The target is a UrcA family protein from Pseudoalteromonas. Its binding site is a mostly helical surface that mixes aromatic, aliphatic and charged side chains, and the binder is a nanobody.

Target sequence: MKKMIILIASVISIGYYLNAKASQSSFKKETEVKTFSDIYYKIETSSVSIDEIIIGATEFALTMCADRSYQEALGNTVQSCNHHFKMTKDRCASYLIKNSQRFYKDKTKVTLLTERFINCVS

Starting nanobody: EVQLVESGGGLVQAGGSLRLSCAASGFDITPGWMGWYRQAPGKQRVVVASINFNGRLVYPDSVKGRFTISRDNAKNTVYLQMNSLKPEDTAVYYCAKPSFDSSSGFHWGQGTQVTVSS

Predicted structure:
């Protein structure tokens, strides 16, 4: 009787532990989009919002502005690139939001929207 | 896991040609920006070619007409054709893609050495 009670309690404890572990894994936090690459990581398991696309595309655009050799190859400066971005970003973001869905799962559409924003602020 | 592996570097005489390859894995290159950079000893890493999102090709004046970037989507590979090589082209050449899980803003390959002898 004592051994059977211990065995039953152990099985119940293991089952509770496994359920708790499964429940814990299901509360996995979605990727916060801070960078361009975060968009493509997030879309593998979830959808991305148009705002998240703009956040990541903004970070790419500013990274390219900071690349002096790249800007010089385009006939720009780091400062002229940053200035143009500042002057255009709000209009480009508003245009993209008005002409898009709230969420996307399709990499091709996300790439197209990213390109559209980058071209607009360029 | 994103990886970029450069190959095709080596020793070549001035006036010669080399073709560099950048094999990408864990990522589809088709819908994105890709670039080639080089770093000579004691100098900063600088762009030598890029394919932009809209398909525009960008080259600095120092290599324009001599270097050509291209991609093969079926092989997930980017190429740099280098013609009329000069001793000042001697550098480590790096393939790059945008990637923002690093502080530099790019994923870089390990690089491939190109040495142009006079």
């Amino acid at each position: 009787m004592k051994k059977m009670i211990i065995l039953i309690a152990s099985v119940i404890s293991i089952g509770y532990y496994l359920n708790a572990k499964a429940s814990q894994s299901s509360f996995k936090k979605e990727t916060e989009v801070k960078t361009f690459s975060d968009i493509y990581y997030k879309i593998e398991t979830s959808s991305v919002s148009i705002d998240e696309i703009i956040i990541g595309a903004t970070e790419f655009a500013l990274t390219m502005c900071a690349d002096r050799s790249y800007q010089e190859a385009l006939g720009n400066t780091v400062q002229s690139c940053n200035h143009h971005f500042k002057m255009t970003k709000d209009r480009c973001a508003s245009y993209l939001i008005k002409n898009s869905q709230r969420f996307y799962k399709d990499k091709t559409k996300v790439t197209l929207l990213t390109e559209r924003f980058i071209n607009c602020v360029s | 896991e994103v990886q970029l592996v450069e190959s095709g570097g080596g020793l070549v005489q001035a006036g010669g040609s080399l073709r560099l390859s950048c094999a990408a894995s864990g990522f589809d290159i088709t819908p994105g920006w890709m670039g080639w950079y080089r770093q000579a000893p004691g100098k900063q890493r600088v762009v030598v070619a890029s394919i932009n999102f809209n398909g525009r090709l960008v080259y600095p004046d120092s290599v324009k007409g001599r270097f050509t970037i291209s991609r093969d989507n079926a092989k997930n590979t980017v190429y740099l054709q280098m013609n009329s090589l000069k001793p000042e082209d001697t550098a480590v050449y790096y393939c790059a893609k945008p990637s923002f899980d690093s502080s530099s803003g790019f994923h870089w390959g390990q690089g491939t050495q190109v040495t142009v002898s006079s």

Numbering runs sequentially along each chain, without an antibody scheme. All structures and outcomes here are computed, so experiments might show different effects on binding.

Initially, binder Trp33 lies against target Phe60, Met64 and Tyr70, while the nanobody's framework meets target Asp67, Ser69 and Tyr70. Every replacement is made in the binder, and each mutant is built on and compared with the current lead, the best design so far.

## Mutant 1

Problem: Binder Pro31 rests on target Thr111, while Phe100 contacts target Thr35 and Phe36 and forms a backbone hydrogen bond with Ser37. What does p.Pro31Ile/p.Phe100Tyr do?

Solution: Predicted binding is stronger, and this becomes the current lead. Ile31 meets target Tyr40 and Lys107, whereas Tyr100 only grazes target Ser37. The new hydrophobic packing may explain the gain, though neither replacement is tested alone.

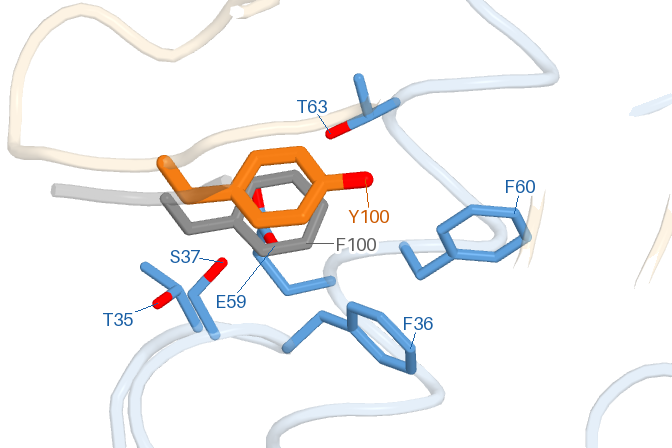
Binder p.Phe100Tyr, with the old side chain gray, the new one orange, and target residues including Thr35, Phe36 and Ser37 blue. Here and below, any dashes link polar atoms that lie close in one sampled model; the text counts only contacts that most of the models share.

## Mutant 2

Problem: Binder Phe53 spans target Phe36, Phe60, Glu115 and Ile118, and Pro98 touches target Phe60. How does p.Phe53Ile/p.Pro98Gln fare?

Solution: Predicted affinity decreases. Ile53 keeps only target Phe36 and Glu115, and binder Val47 loses target Tyr70. Gln98 adds target Thr63, and binder Asn54 hydrogen-bonds to target Asn119, but these gains apparently cannot compensate.

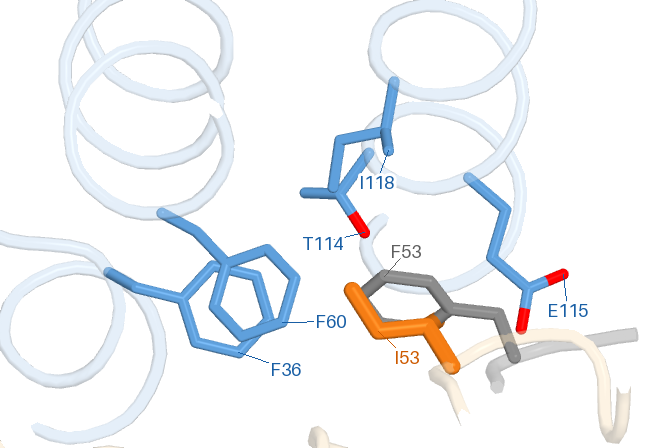
Binder p.Phe53Ile among target Phe36, Phe60, Glu115 and Ile118.

## Mutant 3

Problem: In CDR2, Ser50 brushes target Tyr70, and Asn54 has a backbone hydrogen bond with target Glu115. What follows from p.Ser50Ile/p.Asn54Gln?

Solution: The mutant is a poorer predicted binder. Gln54 hydrogen-bonds to target Asn119, and Ile50 presses against target Tyr70, which loses its packing with binder Trp33. Added bulk may disturb that aromatic pairing.

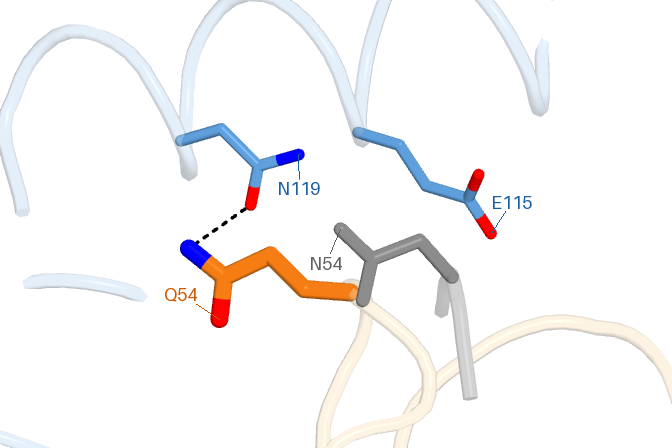
Binder p.Asn54Gln beside target Glu115 and Asn119.

## Mutant 4

Problem: Binder Trp33 covers target Phe60, Met64 and Tyr70, hydrogen-bonding to the last. Phe53 sits in the patch around target Ile118, and Val58 meets target Tyr70, Ala73 and Leu74. What about p.Trp33Met/p.Phe53Val/p.Val58Ile?

Solution: The combination is expected to hurt. Ile58 keeps the same partners, but Met33 loses target Phe60 and the hydrogen bond, and Val53 merely skims target Asn119. The smaller side chains probably bury less hydrophobic surface.

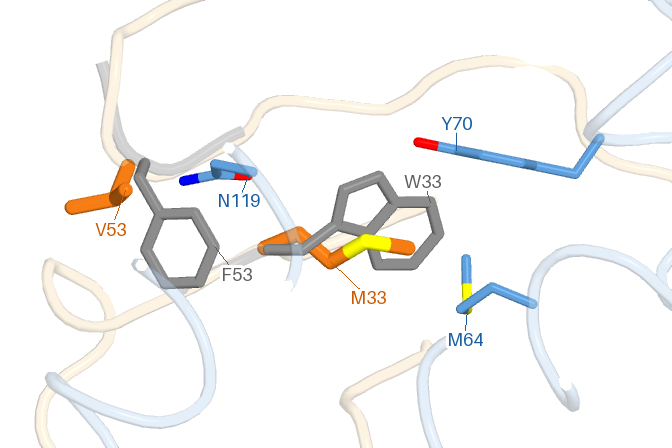
Binder p.Trp33Met/p.Phe53Val near target Met64, Tyr70 and Asn119, with the old binder overlaid on the new pose.

## Mutant 5

Problem: Binder Ile31 contacts target Tyr40 and Lys107, Tyr100 grazes target Ser37, and Ser103 has no steady partner. How does p.Ile31Phe/p.Tyr100Phe/p.Ser103Pro compare?

Solution: It is inferior by the computed score. Phe31 keeps both partners, Phe100 lies against target Glu59, and Pro103 remains unengaged. These contacts do not clearly explain the loss.

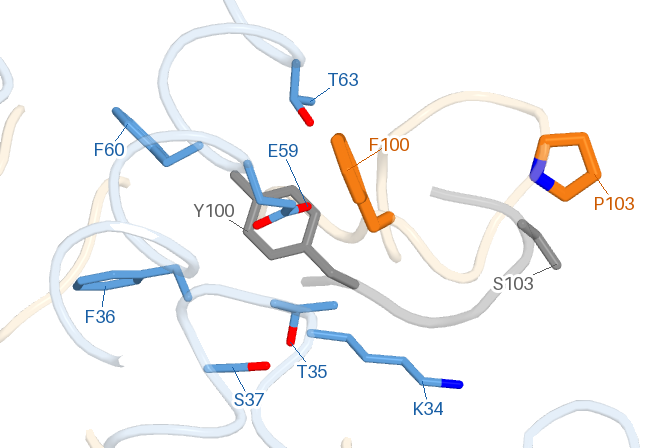
Binder p.Tyr100Phe/p.Ser103Pro near target Phe36, Ser37 and Glu59.

## Mutant 6

Problem: Binder Asp28 lacks a steady contact, Ile31 meets target Tyr40 and Lys107, and Phe106 covers target Met64. What does p.Asp28Gly/p.Ile31Gln/p.Phe106Asn bring?

Solution: Predicted binding is much weaker, and the nanobody cannot be placed reliably. Making two hydrophobic contact residues polar is a plausible cause, and glycine may also loosen CDR1.

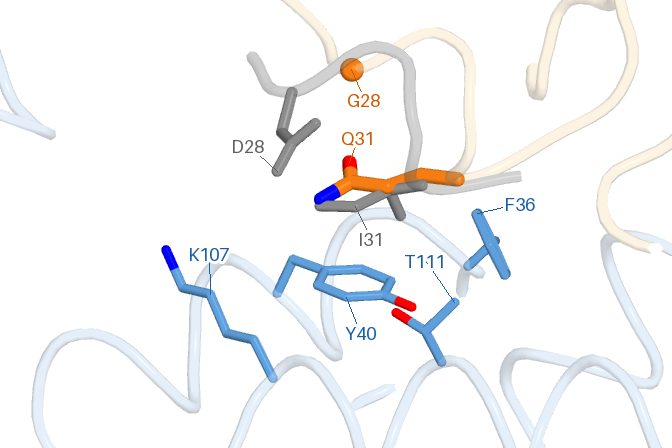
Binder p.Asp28Gly/p.Ile31Gln with target Tyr40, Lys107 and Thr111.

## Mutant 7

Problem: Binder Ser50 only just reaches target Tyr70. What happens with the longer side chain of p.Ser50Met?

Solution: Predicted affinity decreases sharply, although Met50 now lies against target Tyr70. The position probably has little spare room, so closer contact may come with strain.

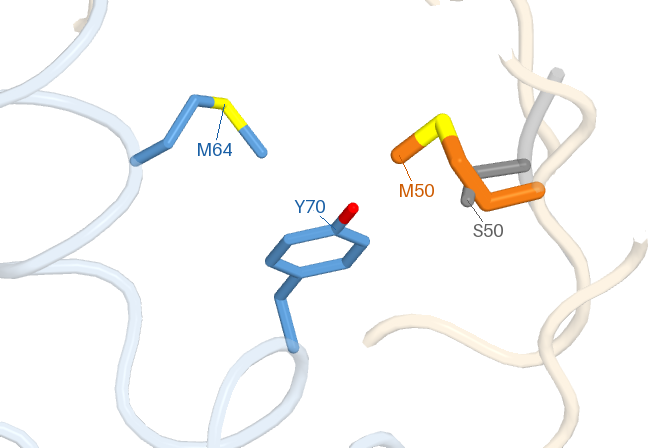
Binder p.Ser50Met beside target Met64 and Tyr70.

## Mutant 8

Problem: In CDR2, Arg56 makes glancing contact with target Leu74. Is p.Arg56Phe expected to help or hurt?

Solution: It is expected to hurt. Phe56 touches the leucine just as lightly, so the replacement likely trades a well-solvated charge for an exposed hydrophobic ring.

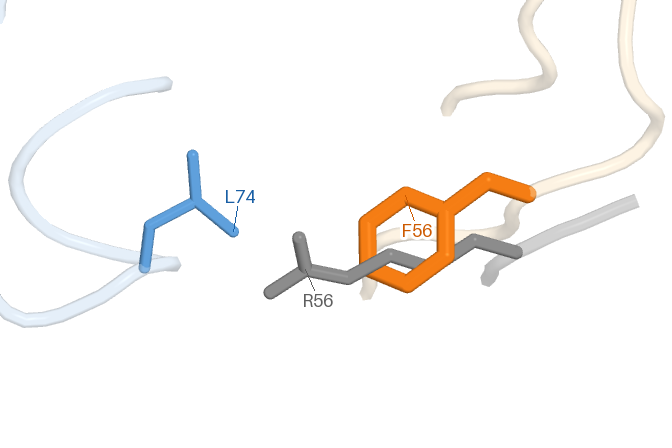
Binder p.Arg56Phe next to target Leu74.

## Mutant 9

Problem: Binder Ile31 leans on target Tyr40 and Lys107, and Val58 on target Tyr70, Ala73 and Leu74. How do the rings of p.Ile31Phe/p.Val58Phe fare?

Solution: This is a far poorer predicted binder, with no trustworthy pose. Mutant 5 retains a pose with Phe31, which hints at crowding by Phe58 without proving it.

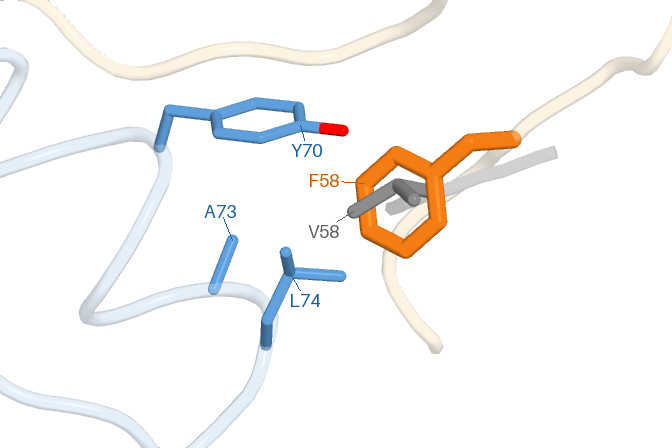
Binder p.Val58Phe among target Tyr70, Ala73 and Leu74.

## Mutant 10

Problem: Binder Ser50, Tyr59 and Ser104 lightly touch target Tyr70, Ala73 and Glu59, respectively. What is the effect of p.Ser50Arg/p.Tyr59Gly/p.Ser104Phe?

Solution: Predicted binding is far weaker, and the arrangement of the complex is uncertain. Arginine may overfill position 50, while glycine could destabilize the strand at position 59.

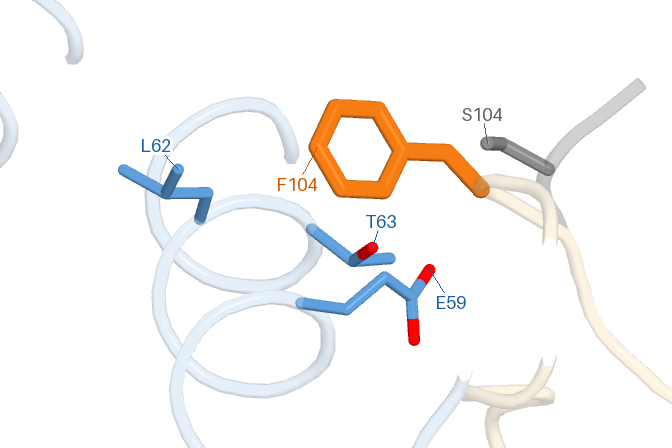
Binder p.Ser104Phe, overlaid on the earlier pose, near target Glu59, Leu62 and Thr63.

## Mutant 11

Problem: Binder Ile31 contacts target Tyr40 and Lys107, Asn54 has a backbone hydrogen bond with target Glu115, and Tyr100 skims target Ser37. Where does p.Ile31Leu/p.Asn54Gly/p.Tyr100Phe land?

Solution: By the computed score, it is inferior. Leu31 and Gly54 only brush target Thr111 and Glu115, respectively, while Phe100 meets target Glu59. Leucine's different branching and the lost hydrogen bond may both contribute.

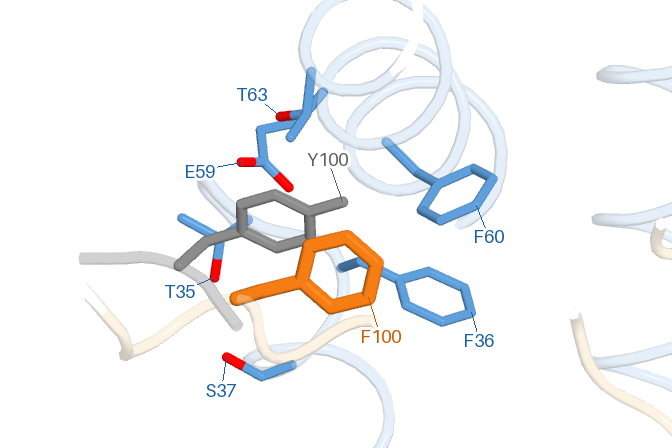
Binder p.Tyr100Phe beside target Ser37, Glu59 and Phe60.

## Mutant 12

Problem: Binder Ser50 grazes target Tyr70, a ring that binder Trp33 also contacts. What does p.Ser50Trp do?

Solution: It is expected to hurt greatly. Trp50 engages target Tyr70, but binder Trp33 loses that packing and gains target Ile118, and binder Phe53 loses target Phe60. The bulky newcomer seems to displace established contacts.

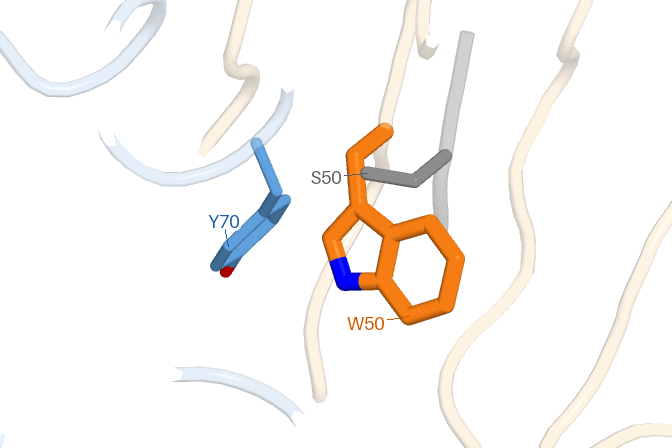
Binder p.Ser50Trp next to target Tyr70.

## Mutant 13

Problem: In CDR1, Ile31 rests against target Tyr40 and Lys107. How does p.Ile31Ser compare?

Solution: Predicted affinity decreases. Ser31 makes only faint contact with target Thr111 and Glu115. This lone replacement suggests that isoleucine's hydrophobic bulk suits the tyrosine ring and the lysine's carbon chain.

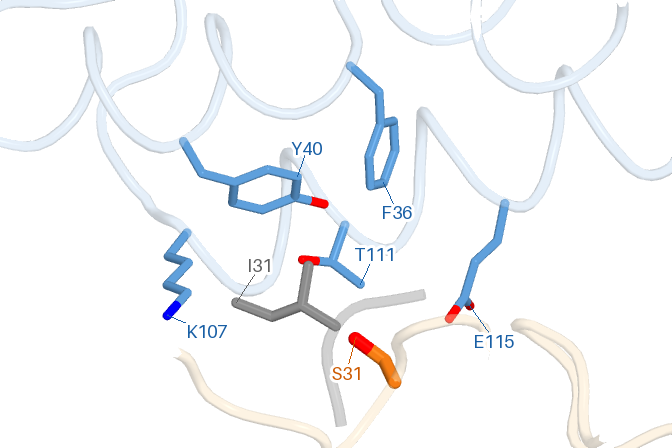
Binder p.Ile31Ser among target Tyr40, Lys107, Thr111 and Glu115.

## Mutant 14

Problem: Binder Ile31 meets target Tyr40 and Lys107, while Arg56 and Tyr100 skim target Leu74 and Ser37, respectively. What comes of p.Ile31Glu/p.Arg56Ile/p.Tyr100Phe?

Solution: The result is a much poorer predicted binder whose contacts cannot be assigned with confidence. Despite the nearby lysine, burying a charge at position 31 may be costly.

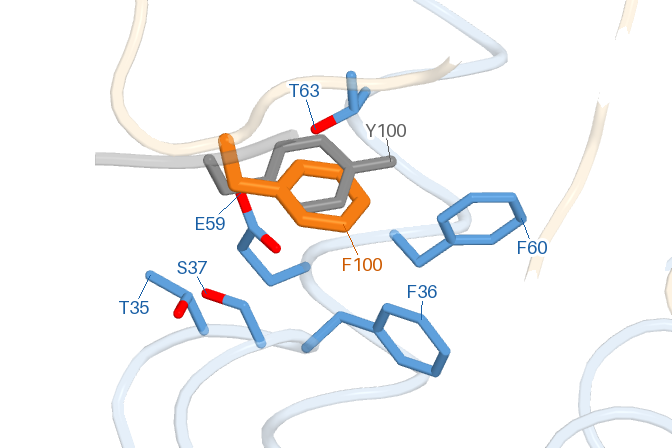
Binder p.Tyr100Phe with target Phe36, Ser37 and Glu59.

## Mutant 15

Problem: Binder Trp33 and Phe53 share target Phe60 among their partners, and Tyr100 brushes target Ser37. How does p.Trp33Tyr/p.Phe53Arg/p.Tyr100Leu perform?

Solution: Predicted affinity decreases steeply, and no dependable pose emerges. A smaller ring and a new charge probably fit the hydrophobic center badly, though the three effects cannot be separated.

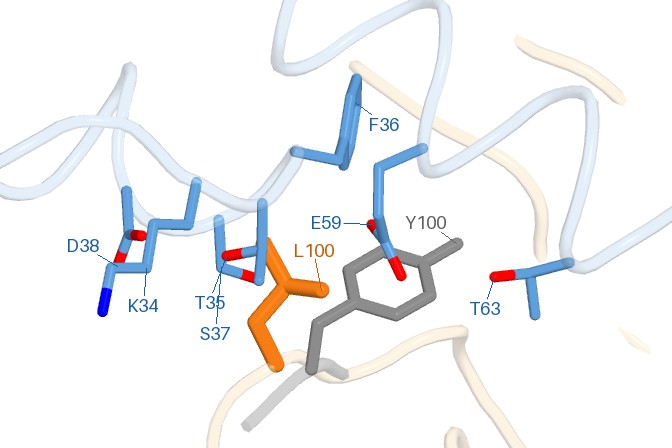
Binder p.Tyr100Leu, overlaid on the earlier pose, near target Thr35, Phe36 and Ser37.

## Mutant 16

Problem: Binder Ile31 contacts target Tyr40 and Lys107, Ser50 grazes target Tyr70, and Phe53 spans target Phe36, Phe60, Glu115 and Ile118. What about p.Ile31Asp/p.Ser50Trp/p.Phe53Asn?

Solution: It is far inferior by the computed score, and its placement is unresolved. Trp50 is already costly alone, and two polar residues in place of hydrophobic ones are unlikely to offset that.

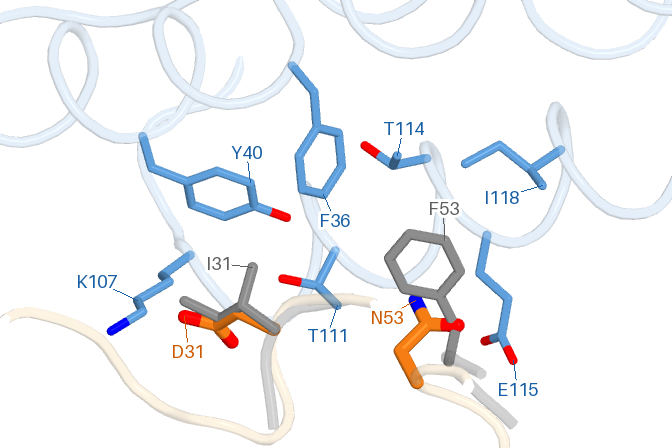
Binder p.Ile31Asp/p.Phe53Asn, overlaid on the earlier pose, near target Tyr40, Lys107, Glu115 and Ile118.

## Mutant 17

Problem: Binder Ile29 and Gly105 have no steady partners, and Asp101 skims target Thr35. What does p.Ile29Ser/p.Asp101Glu/p.Gly105Pro do?

Solution: Predicted affinity increases, so all three replacements join the current lead. Ser29 stays unengaged, Glu101 brushes target Ser37, and Pro105 settles against target Thr63. Proline may both add packing and stiffen CDR3, but its contribution is not isolated.

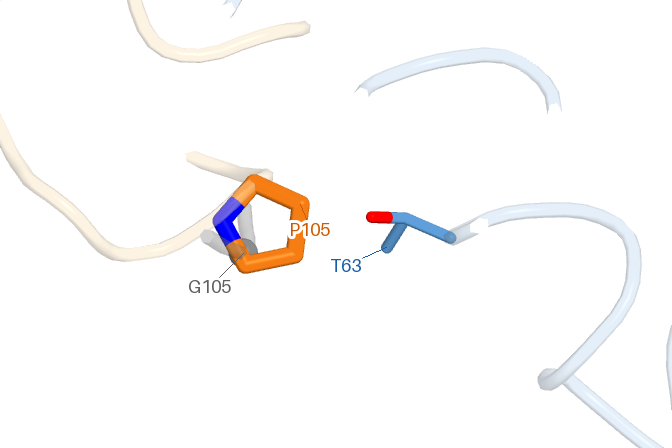
Binder p.Gly105Pro beside target Thr63, with the old binder overlaid on the new pose.

## Mutant 18

Problem: Binder Thr30 makes no lasting contact. Ser102 has a backbone hydrogen bond with target Ser37, which binder Ser103 grazes. How does p.Thr30Ser/p.Ser102Asn/p.Ser103Gly fare?

Solution: It is a better predicted binder and becomes the current lead. The contacts are all light: Ser30 with target Thr111 and Glu115, Asn102 with target Ser37, Asp38 and Tyr41, and Gly103 with target Ser37. They leave the gain unexplained.

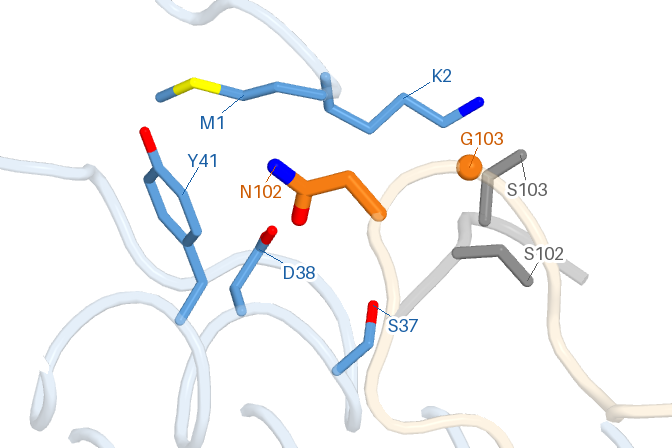
Binder p.Ser102Asn/p.Ser103Gly near target Ser37, Asp38 and Tyr41.

## Mutant 19

Problem: In the current lead, Phe53 contacts target Phe60, Glu115 and Ile118. What follows from p.Phe53Met?

Solution: Predicted binding is stronger, and the replacement is kept. Met53 retains target Glu115 and Ile118 but not Phe60, and binder Tyr100 loses target Phe36. Those losses do not explain the gain, but a long, flexible, uncharged side chain may fit here more easily than a rigid or branched one.

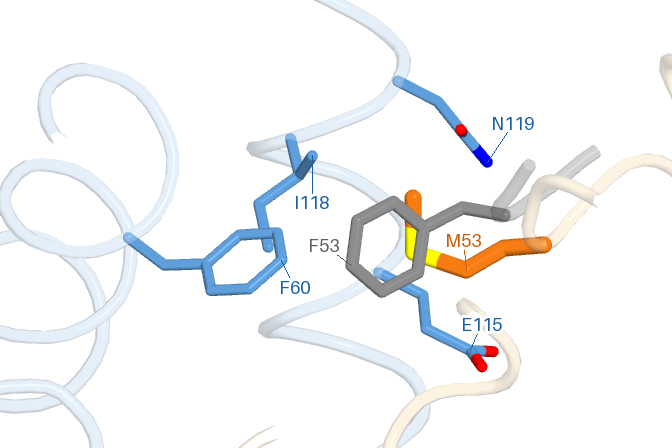
Binder p.Phe53Met among target Phe60, Glu115, Ile118 and Asn119.

## What the target wants

Mutant 19 is the best design overall, a far better predicted binder than the start, with a confidently modelled interface. It carries p.Ile29Ser/p.Thr30Ser/p.Pro31Ile/p.Phe53Met/p.Phe100Tyr/p.Asp101Glu/p.Ser102Asn/p.Ser103Gly/p.Gly105Pro.

Final sequence: EVQLVESGGGLVQAGGSLRLSCAASGFDSSIGWMGWYRQAPGKQRVVVASINMNGRLVYPDSVKGRFTISRDNAKNTVYLQMNSLKPEDTAVYYCAKPSYENGSPFHWGQGTQVTVSS

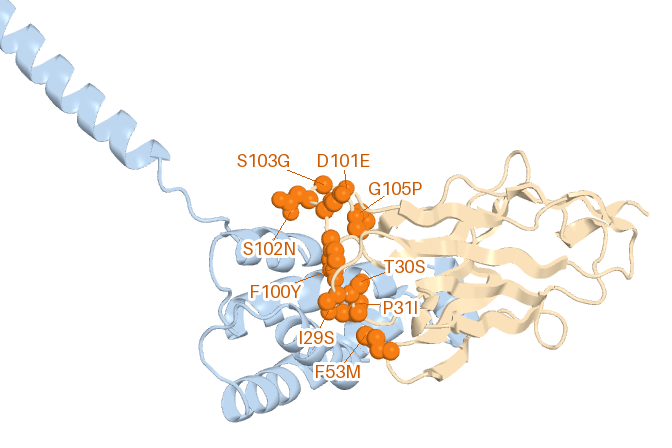
The final complex, with the target pale blue, the binder pale orange and side chains that differ from the start as orange spheres.

The predictions favor a hydrophobic center, with binder Trp33, Pro98 and Phe106 together covering target Phe36, Phe60, Met64 and Tyr70. They prefer isoleucine at binder position 31, which in the final model meets target Phe36, Phe60, Thr114 and Glu115. Flexible Met53 suits the surface at target Ile118, and compact Val58 fits against target Ala73 and Leu74.

Polar contacts surround this center in the model, though their individual worth is untested. In CDR1, Asp28 forms a salt bridge with target Lys107, and Ser29 hydrogen-bonds to target Thr111. Binder Tyr37, Val47 and Asn52 hydrogen-bond to target Asp67, Ser69 and Tyr70, respectively, the valine through its backbone. In CDR3, Glu101 and Asn102 hydrogen-bond to target Ser37, flanked by Tyr100 against target Tyr40 and Pro105 against target Thr63.

The clearest predicted penalties come from enlarging binder Ser50, shrinking Ile31 to serine and replacing Arg56 with phenylalanine. With less certainty, because the evidence comes from combined replacements, the predictions also favor keeping Trp33 and Phe106 and avoiding charge at 31 or 53, short branched residues at 53, and a ring at 58.